Side-chain edits in a minibinder against YbgC

The target is the acyl-CoA thioester hydrolase YbgC from Brevibacterium.

Target sequence: MSDEQPKASDFPLVAIEKIRYGDTDRQGHVNNAVYATYFECGRVEIIQSMQDIFAEDDAFVLATITIDYLAEVLWPGEVEIRTRLTKVGNSSIGLEQLLINEGEVRAKATSVMVLTNINTRRSAPLSDEAKDRLRTFM

Starting minibinder sequence: SRTAADLSAEELIELAARFVAAYEEWLDSDESGSGDPSEGEARAIAREMQQRFPHLGMSEDAHLAFFKEVVDHYRQ

All structures and outcomes here are computed predictions, not measurements.

The first step sets Glu14Gln + Arg18Ala against the starting design, and predicted binding is stronger. Both positions lie in the binder's first helix. Glu14 only grazes target Val61, whereas Gln14 hydrogen-bonds to the backbone of target Leu62. Ala18 gives up most of the arginine's contact with target Ala63. Elsewhere, binder Leu12 meets target Arg121, and binder Arg52 and His73 gain hydrogen bonds to the target backbone at Ala63 and Ser123, respectively. The new bonds may explain the gain, though neither edit can be credited alone. This variant becomes the parent sequence, the best design so far, on which further edits are made.

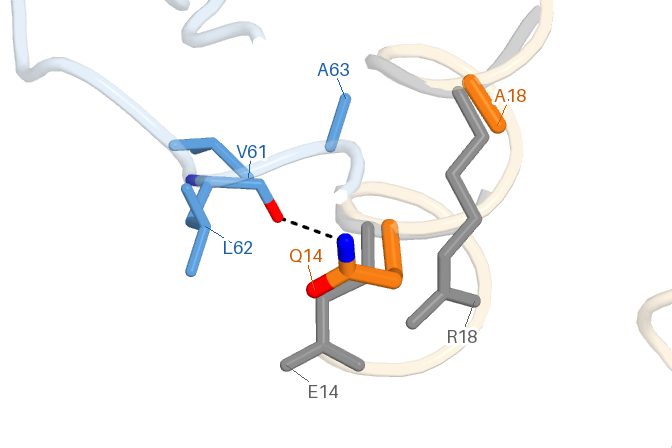
Glu14Gln + Arg18Ala, with old side chains in gray, new ones in orange, and target Val61, Leu62 and Ala63 in blue. Dashes in these pictures mark polar contacts in a single prediction; only those that persist from model to model count as bonds in the text.

With Ile13Leu + Glu24Lys, predicted binding goes down sharply. In the parent sequence, Ile13 rests against target Val61 and Arg121, while Glu24 hydrogen-bonds to target Ser92 and the loop backbone at Asn90 and Ser91. The variant cannot be placed reliably, so its contacts are unknown. Backbone NH groups suit a carboxylate, and lysine probably cannot stand in for one. Neither edit is kept.

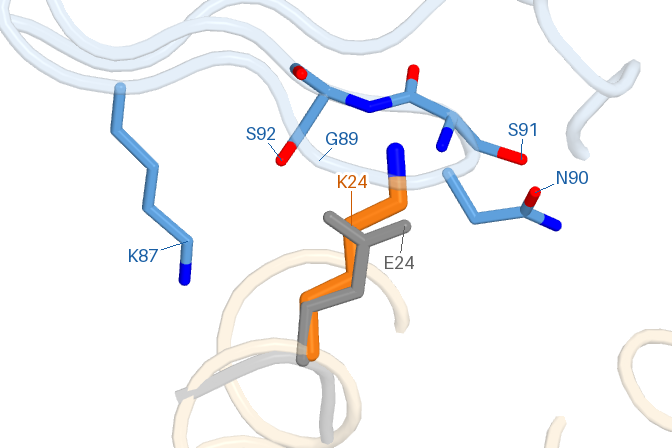
Glu24Lys, laid onto the parent's pose, beside target Lys87 and Gly89 through Ser92.

For Leu12Asp + Glu24Tyr, the predicted binding outlook is strongly negative. Aspartate might in principle pair with target Arg121, which binder Leu12 touches, but no dependable bound arrangement emerges. A bulky, neutral ring at binder position 24 plausibly fits the target loop poorly. The parent sequence stands.

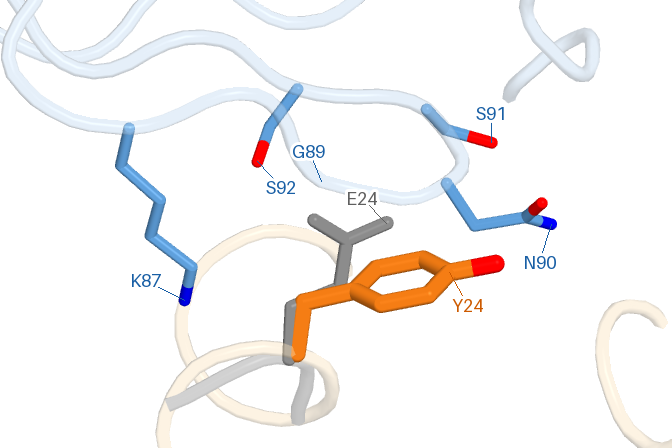
Glu24Tyr, overlaid on the parent's pose, with target Lys87 and Gly89 through Ser92.

Following Val20Tyr + Tyr74Pro, the binder is expected to hold the target far less tightly. Val20, in the first helix, nestles against target Val114 and Ser123, and Tyr74, in the third, leans on target Asn90. The variant's placement is uncertain. Tyrosine may overfill the valine's space, and proline may distort its helix, so either could be responsible. Both are dropped.

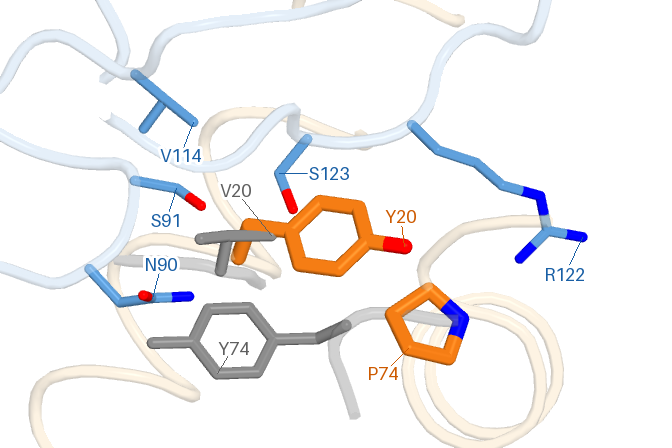
Val20Tyr + Tyr74Pro near target Asn90, Ser91, Val114, Arg122 and Ser123.

The bottom line on Glu24Ser is poorer predicted binding. Serine hydrogen-bonds to target Lys87 in place of the glutamate's bonds to Asn90, Ser91 and Ser92. Binder Tyr74 picks up a bond to the backbone of target Asn90, while binder Val20 loses touch with target Ser123. This single edit isolates the value of Glu24, suggesting that a short hydroxyl lacks the reach or charge the loop favors. Glutamate stays.

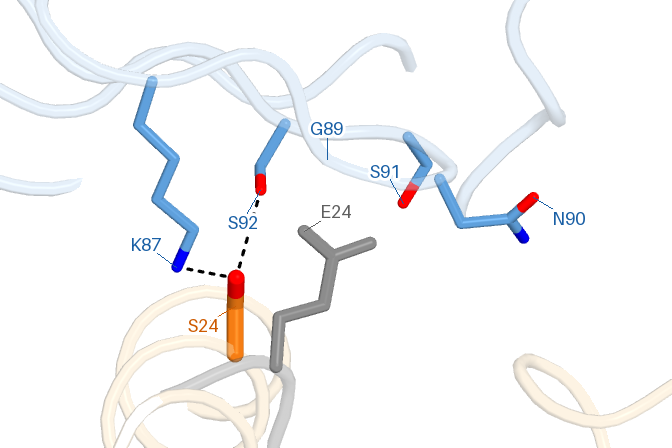
Glu24Ser with target Lys87 and Gly89 through Ser92.

The binder bearing Val20Ile + His73Phe is predicted to engage the target much less tightly than the parent sequence does. His73, in the third helix, lies against target Arg122 and bonds to the backbone of Ser123, a bond that a phenyl ring cannot make. Isoleucine adds bulk near target Val114. Without a trustworthy model of the complex, both explanations remain inferences. The pair is discarded.

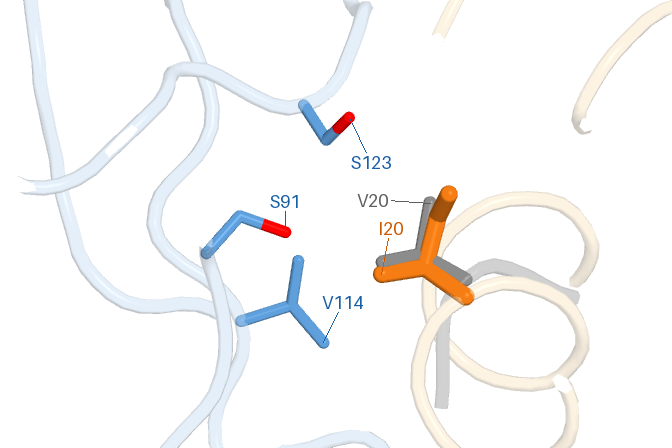
Val20Ile beside target Ser91, Val114 and Ser123.

Against the parent sequence, Leu12Gln + Gln14Met gives stronger computed binding. Gln12 lies along target Arg121 as leucine did, and Met14 surrenders the bond to target Leu62 without finding a stable partner. The contacts do not explain the gain, but they suggest that this bond is dispensable. Both edits enter the parent sequence.

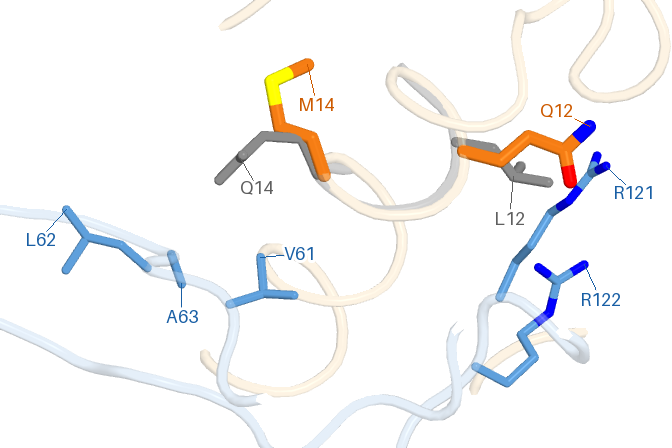
Leu12Gln + Gln14Met with target Val61 through Ala63, Arg121 and Arg122.

With Asp28Tyr + His73Leu, modelled binding falls steeply. Binder Asp28, in the first helix, forms a salt bridge with target Lys87, which tyrosine trades for contact with target Gly89. Leu73 still touches target Arg122 but cannot bond to Ser123. Binder Glu24 gains a bond to the backbone of target Ser92, apparently too little to offset two lost polar interactions. Neither edit is retained.

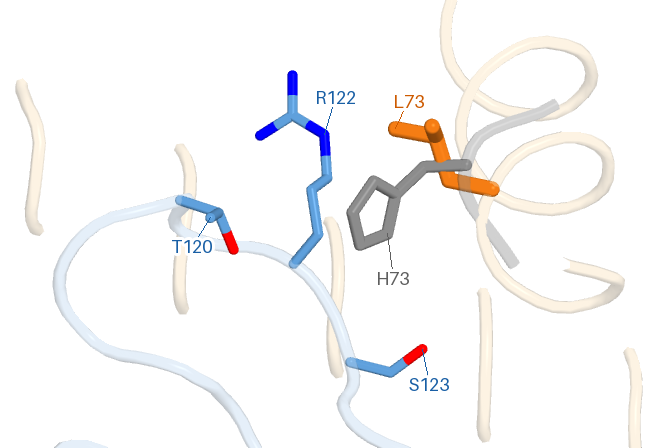
His73Leu near target Thr120, Arg122 and Ser123.

The computed outlook for Ile13Lys + Arg52Gly is strongly negative. Lys13 keeps contact with target Arg121 but loses the hydrophobic Val61. Gly52, in the binder's second helix, loses the bond to the backbone of target Ala63 and may also loosen that helix. The step cannot separate these costs, and the parent sequence is unchanged.

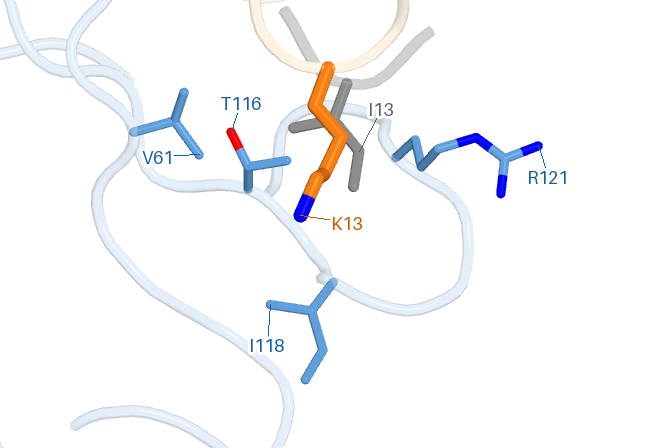
Ile13Lys among target Val61, Thr116, Ile118 and Arg121.

Following Glu24Thr + His73Asp, the design is predicted to bind far less tightly. Thr24 makes a backbone hydrogen bond with target Lys87 but lacks the glutamate's hold on the loop. Asp73 gains a salt bridge with target Arg122 and loses the bond to Ser123, while binder Tyr74 comes against target Ser91. The new charge pair seems a poor exchange for the lost hydrogen bonds, and the variant is set aside.

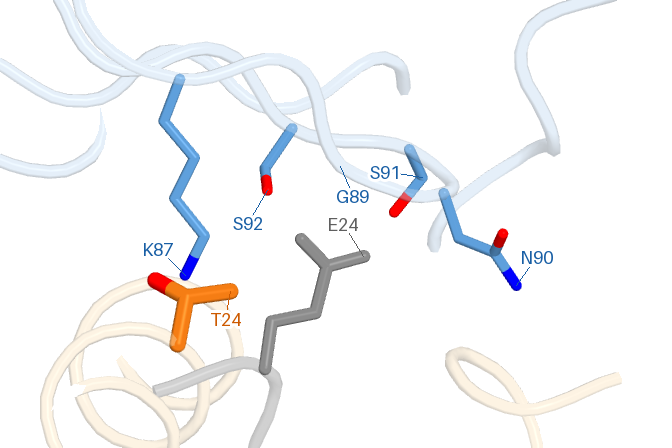
Glu24Thr beside target Lys87 and Gly89 through Ser92.

The verdict on Ile13Ala + His73Phe is much poorer predicted binding. The model finds no convincing placement. Alanine is probably too short to cover target Val61 and Arg121 as isoleucine does, and phenylalanine again lacks a polar group for target Ser123. Neither edit carries forward.

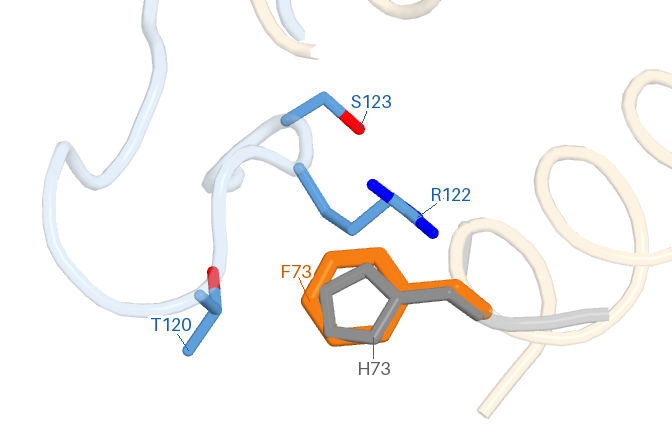
His73Phe, superposed on the parent's pose, with target Thr120, Arg122 and Ser123.

The binder bearing Gln12Lys + Ala16Gly is expected to engage the target far more weakly than the parent sequence does. Lys12 puts a positive charge close to target Arg121, where leucine and glutamine both sit without that conflict. Gly16 loses alanine's faint contact with target Arg121 and Arg122, and binder Phe66 also parts from Arg122. Repulsion and a less stable first helix may both contribute. The edits are dropped.

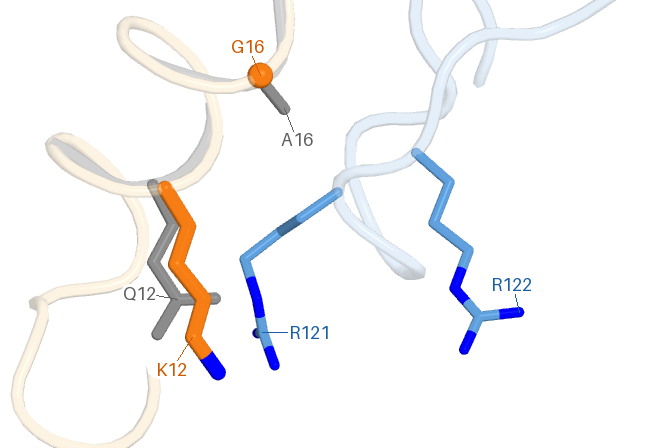
Gln12Lys + Ala16Gly next to target Arg121 and Arg122.

Compared with the parent sequence, Ala17Phe + Glu69Gln is predicted to bind much more weakly. Binder Ala17 fits against Val61 and Val114 on the target's strands, where a phenyl ring probably has no room. Glutamine removes the charge with which Glu69, in the binder's third helix, pairs with target Arg122. The variant has no reliable bound structure to confirm either idea, and it is not kept.

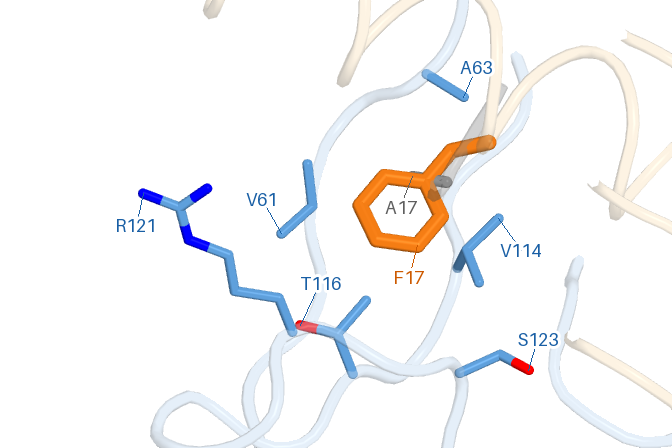
Ala17Phe amid target residues including Val61, Ala63, Val114 and Thr116.

With Asp28Ser + Glu69Gly, predicted binding goes down. The salt bridges to target Lys87 and Arg122 disappear, and neither new residue holds a lasting contact. The more moderate loss suggests that these bridges help, but that their removal alone may not explain the larger drops in earlier steps. Both acidic residues stay.

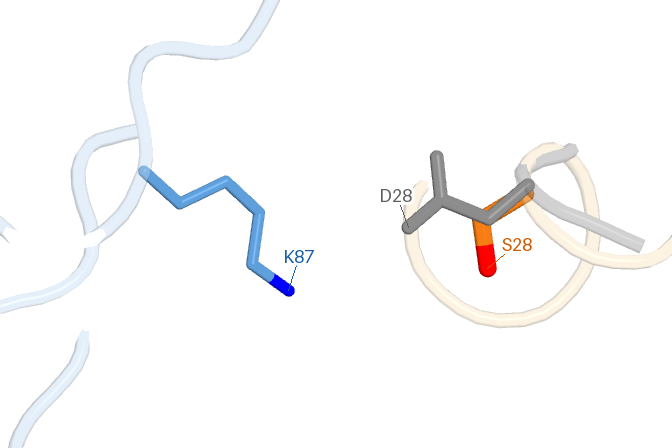
Asp28Ser with target Lys87.

For Tyr74Gln, the predicted binding outlook is positive. Tyrosine only rests on target Asn90, whereas glutamine hydrogen-bonds to target Ser91 and Ser123. Binder Glu24 also gains a bond to the backbone of target Ser92. A flexible amide, able to donate and accept hydrogen bonds, seems well matched to these serines. The gain belongs to this edit alone, and it joins the parent sequence.

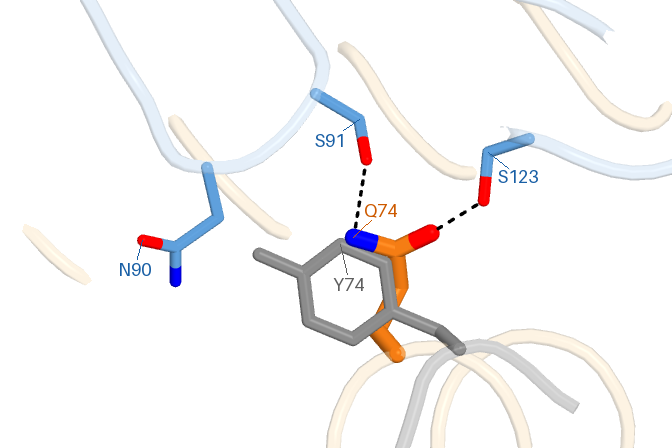
Tyr74Gln near target Asn90, Ser91 and Ser123.

Following Asp28Ala + Arg52Pro, the binder is expected to grip the target far less tightly. It loses the salt bridge to target Lys87 and the bond to the Ala63 backbone. Binder Glu24, though unedited, also loses its contacts with target Gly89 and Asn90, which hints at a wider shift, perhaps from proline disturbing the second helix. The parent sequence stands.

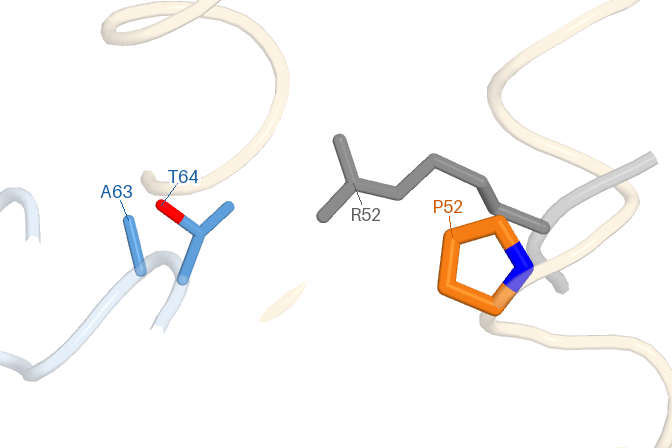
Arg52Pro beside target Ala63 and Thr64.

The best design overall carries Leu12Gln + Glu14Met + Arg18Ala + Tyr74Gln and is predicted to bind far better than the start.

Its sequence: SRTAADLSAEEQIMLAAAFVAAYEEWLDSDESGSGDPSEGEARAIAREMQQRFPHLGMSEDAHLAFFKEVVDHQRQ

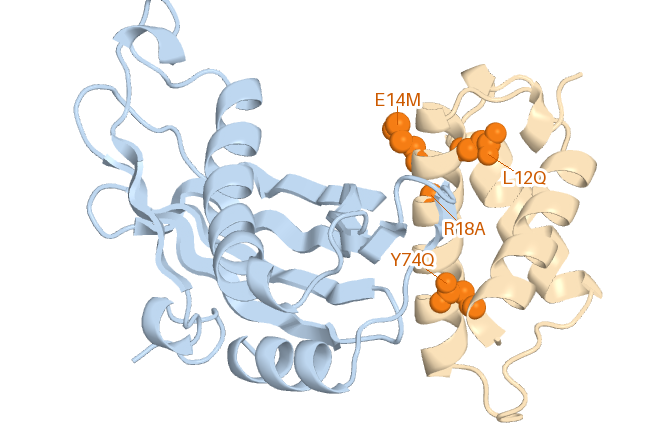
The final complex, with the target in pale blue, the binder in pale orange, and side chains that differ from the start as orange spheres.

The predictions favor a binder whose first helix lays compact nonpolar side chains on the target's strands, with Ile13, Ala17, Val20 and Ala21 covering target Val61, Val112 and Val114. Beside this patch they favor precise hydrogen bonding. The clearest cases, each isolated by a single edit, are glutamate at binder position 24 for target Asn90 through Ser92 and glutamine at 74 for target Ser91 and Ser123. Paired edits also support binder Arg52 and His73 as partners for the target backbone, acids at 28 and 69 opposite target Lys87 and Arg122, and a neutral residue at 12 beside target Arg121. Binder Phe66 adds packing against target Arg122, while positions 14 and 18 need no firm contact.

The predictions disfavor every tested replacement of binder Glu24. With the caution that these edits came in pairs, they also argue against added bulk at binder positions 17 and 20, lysine near target Arg121, glycine or proline within the helices, and exchanging the hydrogen bond of binder His73 for packing or a salt bridge.